The starting design was an antibody Fv set against a Rieske domain-containing protein, possibly one domain of a larger chain. Its heavy and light chains sat side by side on a surface made mostly of target loops. No binding was measured, and every structure and outcome described here came from computational prediction.

Target sequence: MAFVRACGLSELEEDTPKRVELDGTPVSVVQTEGEVFAIHDICSHANVSLSEGEVEDCQIECWLHGSSFDLRTGKPSGLPATRPVPVYPVKIEGDDVLVSLNQES

Starting design: VH: QVQLLESGGGLVQPGRSLRLSCAASGFTLSKYVMHWVRQPPGKGLEWVSGSSKDGDVTVYADSVKGRFTISRDSAKNSLHLQMNSLRVEDTALYYCAKLNQYEDDDSGYETTPSIWGQGTMVTVSS VL: AIRMTQSPSSLSASVGDRVTITCRASQSVGDELNWYQQKPGKAPNLLIYAASSLASGVPSRFSGSGSGTDFTLTISSLQPEDFATYYCQQDYDAPLTFGGGTKVEIK

The two are predicted to dock like this:
């Protein structure tokens, strides 16, 4: 599986999503409670960036309608969304946050 | 008992600025996405701007982008619209609104009632 | 921005008539289509959300249908208090957009 550098770990703030583009795929990188997650950046319910949303209890919430997703699994945790959003493997090497787009599904 | 009250409208010349305010009572604005919607006299509704709950995301209609700025004052439980470089086509009744939003509860599929103010009139005329 | 085209722009009908108003989006909005009612001199009120869900307190004579790009608001038996202008509005993508409105007049 090919891991690519998404951003620097030092660029992340707790509970503040960072949007990156990896090979044309928008990805939201989230640091919360000592862990780093990578989730597809577009809400499954509306054309809205999840990086513009809020993070709480290891979930990310779409700002427009309040759909939420579990950052570990991508499964919806709050309506109106009913379909999951892809989650990508992450590893940390020094200050590098690495993400693999080909691990899910 | 929930209410939104807009203020700050008036008659101004093109190129001037106005600042609209929207005071909420009976509910906390920071729990909701908030919007400005305008209606020119005798015309339809036009969405102007929206703000996320915390104010970190702001979005605008193309016709006002770069000229208008939406903001919040959490201490005053208020929403604001700074309108710069006003044009005749900005003439409208400006509503502050909580539009369709889902309840933050276990079900998540019920909506809260929409809440609109009565509007504040902005007239841009030479 | 997603354009919302509403038809007709106005209509006249008698009490008891079935009224149908259509709304077409320039691209798919899924089910993210709302209907608002605005009476003269008043702010709009939400009638229908998510294309077909009735807002709280709204009479059952109102119904919505459609998905994607083509949507319909139906009033099954028009009442005198339904004299108003009706707007569709998408909230799938920002900027949010309204249809041009349909004025319903009672004969």
């Amino acid at each position: 599986m090919a891991f690519v550098r998404a951003c620097g770990l030092s660029e992340l703030e707790e509970d503040t999503p960072k949007r990156v583009e990896l090979d044309g795929t928008p990805v939201s990188v989230v640091q919360t409670e000592g862990e780093v997650f990578a989730i597809h950046d577009i809400c499954s319910h509306a054309n809205v960036s999840l990086s513009e949303g809020e993070v709480e209890d290891c979930q990310i919430e779409c700002w427009l309608h309040g759909s939420s997703f579990d950052l570990r699994t991508g499964k919806p945790s709050g309506l109106p969304a009913t379909r999951p959003v892809p989650v990508y493997p992450v590893k940390i090497e020094g200050d590098d946050v690495l993400v693999s787009l080909n691990q899910e599904s | 008992q929930v209410q939104l009250l807009e203020s700050g409208g008036g008659l101004v010349q093109p190129g001037r600025s106005l600042r609209l305010s929207c005071a909420a009572s009976g509910f906390t604005l920071s729990k909701y996405v908030m919007h400005w919607v305008r209606q020119p006299p005798g015309k339809g509704l036009e969405w102007v701007s929206g703000s996320s709950k915390d104010g970190d995301v702001t979005v605008y209609a193309d016709s006002v982008k770069g000229r208008f700025t939406i903001s919040r004052d959490s201490a005053k439980n208020s929403l604001h619209l700074q309108m710069n470089s006003l044009r005749v086509e900005d003439t409208a009744l400006y509503y502050c609104a909580k539009l369709n939003q889902y309840e933050d509860d276990d079900s998540g599929y019920e909506t809260t009632p929409s809440i609109w103010g009565q509007g504040t009139m902005v007239t841009v005329s030479s | 921005a997603i354009r919302m085209t509403q038809s007709p722009s106005s209509l006249s009908a008698s009490v008891g008539d079935r009224v149908t108003i259509t709304c077409r989006a320039s691209q798919s909005v899924g089910d993210e289509l709302n209907w608002y009612q605005q009476k003269p001199g008043k702010a709009p009120n939400l009638l229908i959300y998510a294309a077909s869900s009735l807002a709280s307190g709204v009479p059952s004579r109102f119904s919505g249908s459609g998905s994607g790009t083509d949507f319909t608001l139906t009033i099954s038996s028009l009442q005198p208090e339904d004299f108003a202008t009706y707007y569709c509005q998408q909230d799938y993508d920002a900027p949010l957009t309204f249809g041009g409105g349909t004025k319903v007049e009672i004969k």

Residues are numbered sequentially along each chain, not by an antibody numbering scheme. The heavy chain gathered Val33 from CDR-H1 and Ser52, Val57 and Val59 from CDR-H2 around target Trp63, with Val57 also touching target Glu52. Nearby, heavy Lys53 formed a salt bridge with target Glu61, while heavy Asp54 lay close to the like charge of target Glu54. From CDR-H3, heavy Tyr102 rested against target His65 and Pro80, and heavy Tyr109 against target Leu79.

The light chain supplied the hydrogen bonds. Glu32 in CDR-L1 bonded to target His45 and His65, and in CDR-L3, Asp91 engaged target His65, Tyr92 lay along target Ala46 and Asn47, and Asp93 bonded to target Asn47. Each variant was built on and compared with the best design up to that point, called the template.

Mutating heavy valine 59 to isoleucine was predicted to be deleterious. Val59 had been one of the CDR-H2 residues pressed against target Trp63. The variant could not be placed on the target with confidence, so its contacts were unknown. Isoleucine keeps the branched, hydrophobic character of valine and adds just one carbon, which may mean that there was little spare room beside the indole ring. The template was unchanged.

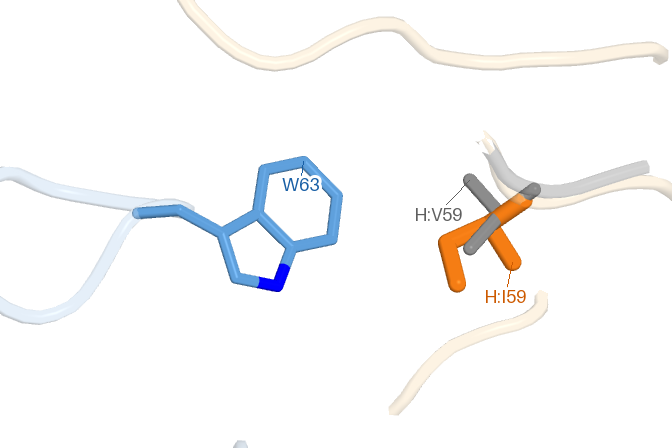
Heavy valine 59 to isoleucine beside target Trp63, with the old side chain in gray, the new one in orange and the target in blue. In every panel, a dashed line is a polar contact in that particular model; the description keeps to bonds found in a majority of the models.

Light tyrosine 92 to phenylalanine was neutral for predicted binding. Like tyrosine, phenylalanine lay against target Ala46 and Asn47 and made a main-chain hydrogen bond with the backbone of Asn47. The two side chains differ only by a hydroxyl group, so that group apparently contributed little. Tyr92 stayed in the template.

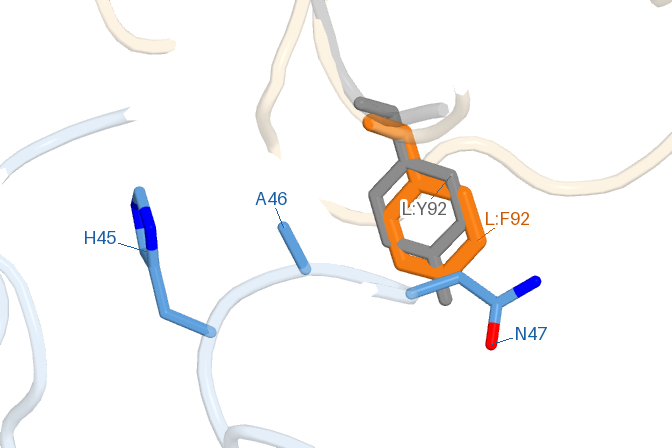
Light tyrosine 92 to phenylalanine, with target His45, Ala46 and Asn47.

With light aspartate 91 changed to glycine, predicted binding was about the same. Aspartate had touched target His65 and hydrogen bonded to it through both side chain and backbone, and glycine kept only the backbone bond. Elsewhere, heavy Tyr109 shifted from target Leu79 to Ser77, and light Tyr92 picked up contact with target His45. Either the carboxylate mattered little or these adjustments made up for its loss. The mutation was not retained.

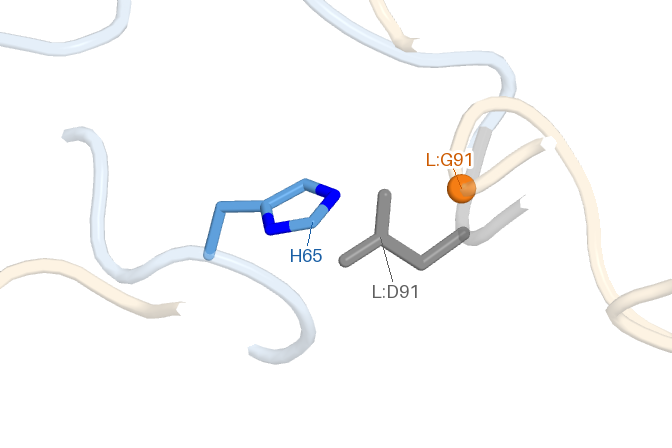
Light aspartate 91 to glycine, next to target His65.

A variant combining heavy aspartate 54 to glutamate, heavy valine 57 to asparagine and heavy tyrosine 102 to glutamine was a poorer predicted binder. No reliable arrangement of the complex emerged, leaving only the old contacts to reason from. Glutamate preserved the negative charge that had sat near target Glu54. Polar amides replaced both the valine against target Glu52 and Trp63 and the aromatic ring against target His65 and Pro80. Lost packing was a plausible cause, but no single mutation could be blamed, and all three were discarded.

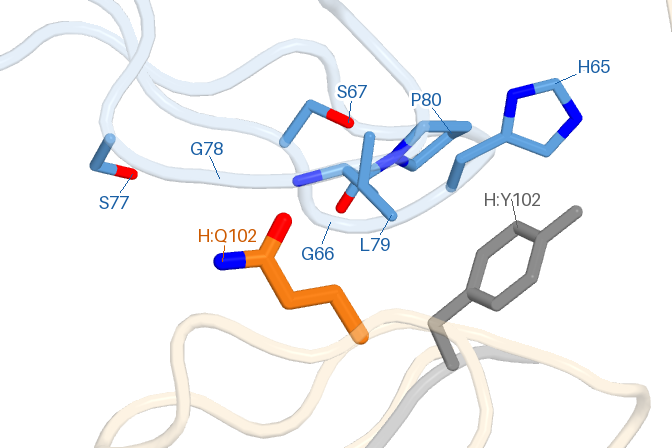
Heavy tyrosine 102 to glutamine, with target His65, Gly66, Ser67 and the stretch from Ser77 to Pro80.

Changing light glutamate 32 to asparagine made predicted binding much stronger. Glutamate had reached both target His45 and His65, touching and hydrogen bonding to each. Asparagine gave up His65 and concentrated on His45, keeping its contact and hydrogen bond there and adding a bond to that residue's backbone. An amide can donate hydrogen bonds as well as accept them, whereas a charged carboxylate only accepts and is costly to strip of water. The shorter, neutral group therefore probably matched this edge of the loop better. This variant became the template.

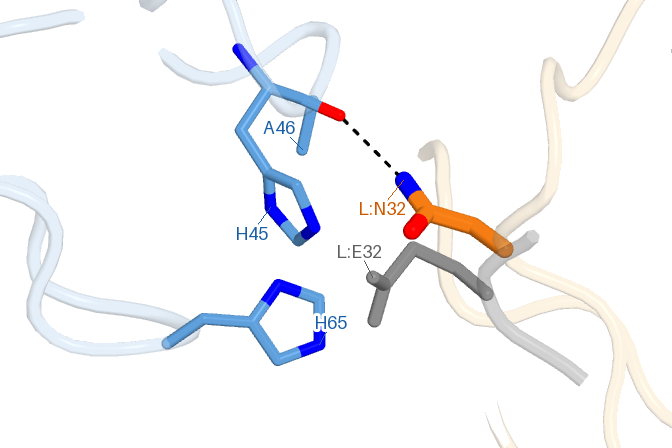
Light glutamate 32 to asparagine, with target His45, Ala46 and His65.

Light tyrosine 92 to arginine was predicted to be deleterious. Arginine preserved the main-chain bond with target Asn47 and made a new hydrogen bond to the backbone of target His45. However, the packing against Ala46 and Asn47 disappeared, and neighbouring light Asp91 lost its backbone bond to target His65. The flexible, charged side chain seemed a poor substitute for a flat ring, even with a hydrogen bond of its own to offer. The template kept its tyrosine.

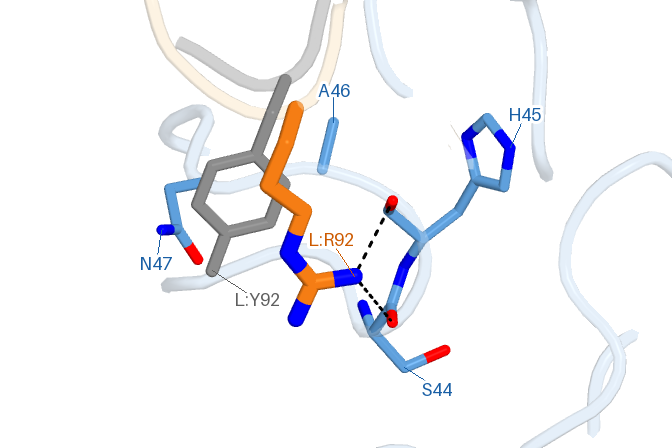
Light tyrosine 92 to arginine, with target Ser44, His45, Ala46 and Asn47.

Light aspartate 93 to glutamate gave a better predicted binder. Both acids hydrogen bonded to target Asn47, whose amide is a natural partner for an oxygen acceptor, but glutamate lacked the close packing that aspartate had made there. The contacts did not explain the gain, although a more comfortable bonding geometry was one possibility. Glu93 was carried forward alongside Asn32.

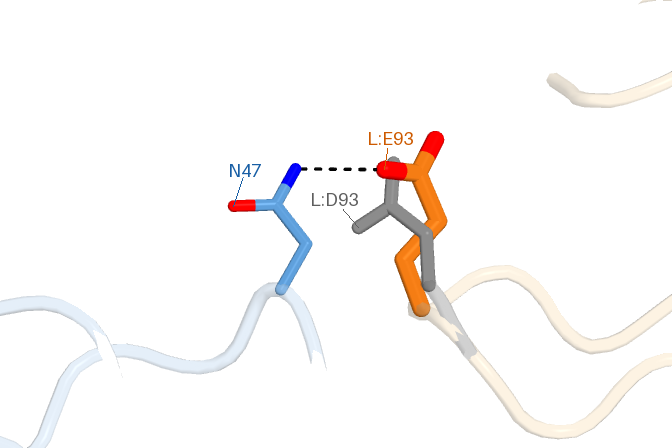
Light aspartate 93 to glutamate, beside target Asn47.

Together, heavy aspartate 56 to threonine, heavy glutamate 110 to tyrosine and light alanine 94 to valine were predicted to be beneficial. Neither heavy position made a lasting contact with the target before or after mutation. In CDR-L3, Ala94 had also lacked one, but valine reached target Trp63, adding a hydrophobic neighbour to the ring already held by the heavy chain. That contact was an attractive explanation, yet the heavy mutations also removed negative charge from a binder facing an acidic target, and could have affected loop shape. The gain could be assigned only to the set, and all three entered the template.

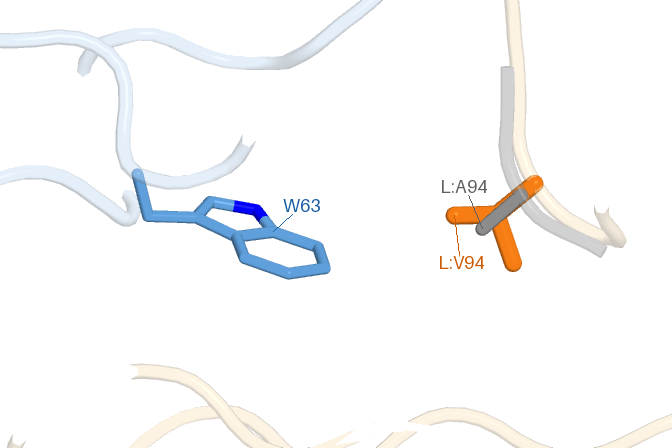
Light alanine 94 to valine, with target Trp63.

Predicted binding was far weaker when heavy valine 33 to methionine was combined with light asparagine 32 to leucine and light valine 94 to phenylalanine. Methionine extended from target Trp63 to Leu64, and phenylalanine spread from Trp63 to Val48 and Leu64. Leucine lay against target His45, Ala46 and His65, but could not make the hydrogen bonds that asparagine had made to His45. The interface thus gained hydrophobic contact and still fared badly. Lost polar pairing, crowding around Trp63 or both could have been responsible, and none of the three mutations was kept.

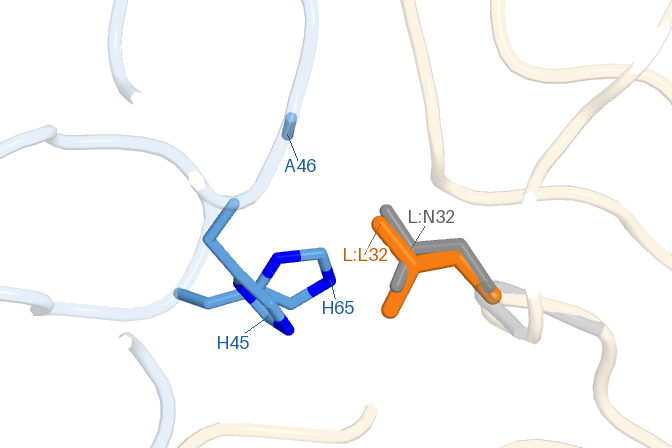
Light asparagine 32 to leucine, with target His45, Ala46 and His65.

Heavy aspartate 54 to serine left predicted binding essentially unchanged. Aspartate had placed its negative charge near target Glu54, while the neutral serine only grazed that residue. Removing a like-charge pair might be expected to help, but water and salt can screen such a repulsion, and this one apparently cost little. The template retained Asp54.

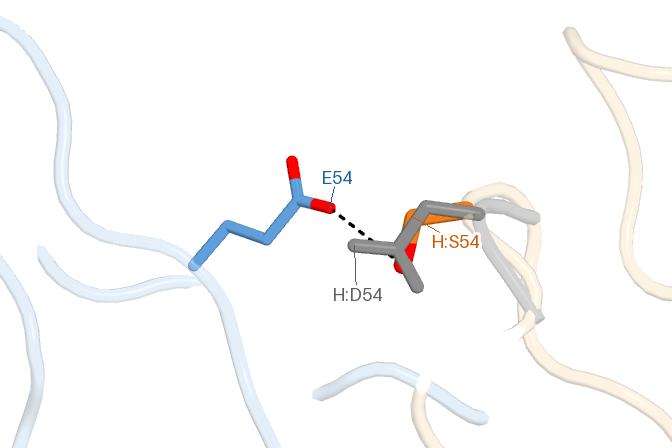
Heavy aspartate 54 to serine, near target Glu54.

Light glutamate 93 to serine was predicted to be neutral. The serine hydrogen bonded to target Asn47, as glutamate had. Since a small, uncharged residue did about as well, neither length nor negative charge was likely to account for glutamate's earlier advantage over aspartate. A polar group able to meet Asn47 seemed sufficient, though why aspartate did less well remained unclear. Glu93 stayed in place.

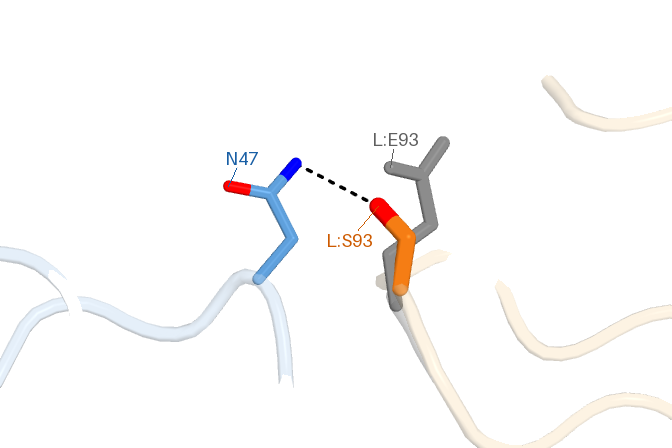
Light glutamate 93 to serine, beside target Asn47.

Mutating heavy serine 52 to asparagine produced neither a better nor a poorer predicted binder. Both residues leaned on target Trp63, and the amide found no new hydrogen bond with the target. This side of the tryptophan appeared to tolerate a somewhat larger polar residue without rewarding it, and the mutation was not adopted.

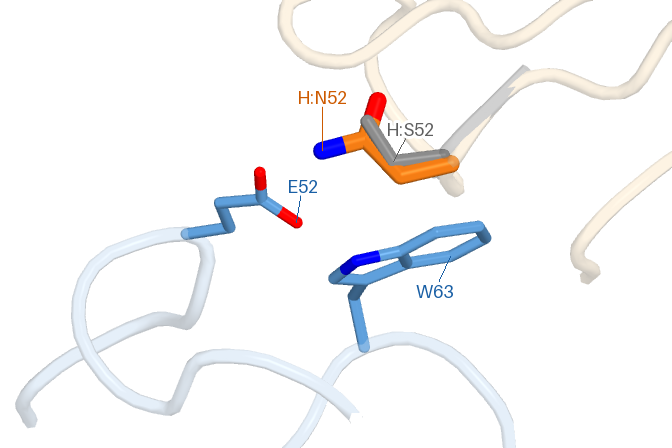
Heavy serine 52 to asparagine, with target Glu52 and Trp63.

For light aspartate 91 to glutamine, the predicted effect was neutral. Glutamine lost the side-chain hydrogen bond and packing with target His65 but kept the backbone bond, just as glycine had. When such different residues give similar results, the useful feature is probably the one they share, here a main chain positioned to meet His65. The template again kept Asp91.

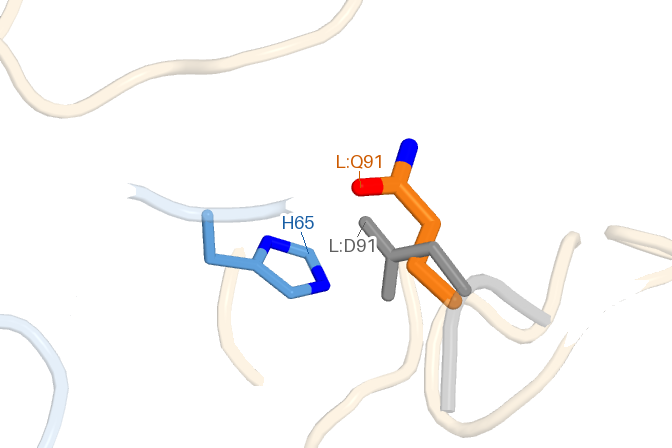
Light aspartate 91 to glutamine, next to target His65.

Light valine 94 to tryptophan was predicted to be strongly deleterious. Valine had touched only target Trp63, whereas tryptophan also reached Val48 and Leu64, the same residues phenylalanine had reached in the earlier triple variant. This time the mutation stood alone, so the large loss belonged to position 94. A bulky ring probably crowded the site and disturbed the fit of the surrounding loops, which may also have been part of the trouble with phenylalanine. Val94 was retained.

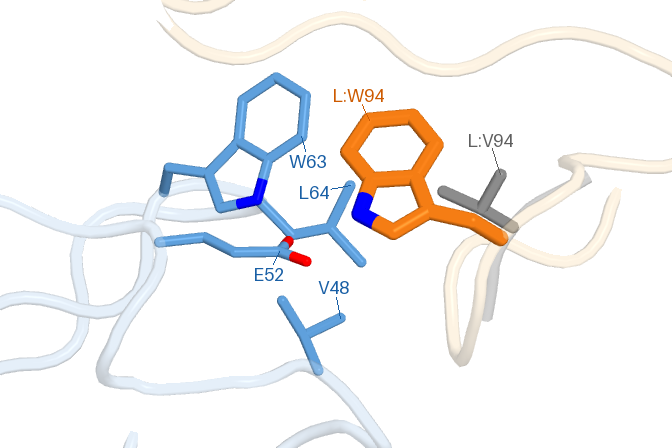
Light valine 94 to tryptophan, with target Val48, Glu52, Trp63 and Leu64.

Changing light tyrosine 92 to alanine weakened predicted binding. The main-chain hydrogen bond with target Asn47 survived, but the methyl group did not replace the ring's packing against Ala46 and Asn47. Phenylalanine had kept that packing and was neutral, while arginine and alanine both lost it and did worse. Taken together, the variants pointed to the aromatic ring as the valuable part of this side chain, and Tyr92 remained.

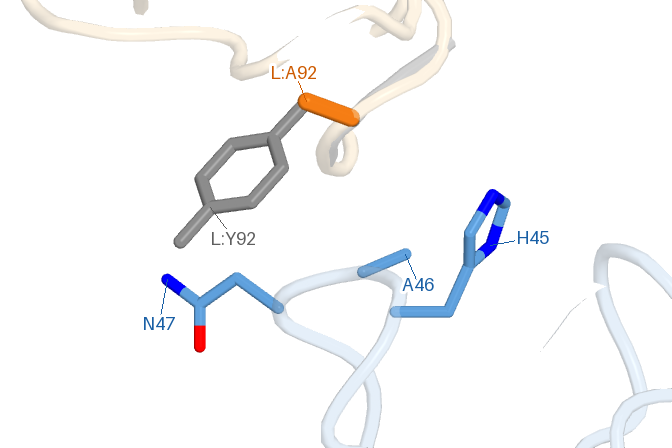
Light tyrosine 92 to alanine, with target His45, Ala46 and Asn47.

The best design overall carried light glutamate 32 to asparagine, light aspartate 93 to glutamate and light alanine 94 to valine, together with heavy aspartate 56 to threonine and heavy glutamate 110 to tyrosine. It was a far better predicted binder than the starting design, and its interface was modelled with confidence.

Final design: VH: QVQLLESGGGLVQPGRSLRLSCAASGFTLSKYVMHWVRQPPGKGLEWVSGSSKDGTVTVYADSVKGRFTISRDSAKNSLHLQMNSLRVEDTALYYCAKLNQYEDDDSGYYTTPSIWGQGTMVTVSS VL: AIRMTQSPSSLSASVGDRVTITCRASQSVGDNLNWYQQKPGKAPNLLIYAASSLASGVPSRFSGSGSGTDFTLTISSLQPEDFATYYCQQDYEVPLTFGGGTKVEIK

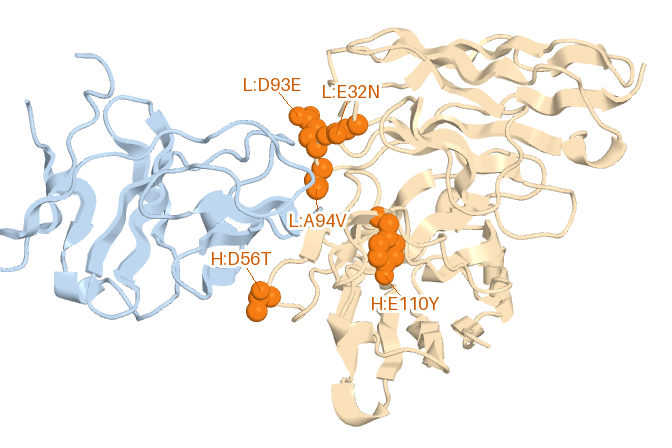
The whole final complex, with the target in pale blue, the binder in pale orange and the side chains that differ from the start as orange spheres.

Along the target loop from His45 to Asn47, the predictions favored asparagine at light 32, bonded to His45 and its backbone, an aromatic ring at light 92, and glutamate or serine at light 93 to meet Asn47. At target His65, light 91 appeared to work mainly through its backbone and accepted varied side chains. Around target Trp63, the favored design used compact residues, with valines at heavy 33, 57 and 59 and light 94, and serine or asparagine served equally at heavy 52. It also kept the salt bridge from heavy Lys53 to target Glu61 and the rings of heavy Tyr102 and Tyr109 over target His65, Leu79 and Pro80, although none of these was tested alone.

The predictions argued against enlarging heavy 59, placing a bulky aromatic at light 94 or removing the ring at light 92, and they offered no reward for neutralizing heavy 54. Overall, they favored well-matched hydrogen bonds at His45 and Asn47 and a close, uncrowded fit around Trp63 over simply adding more contact.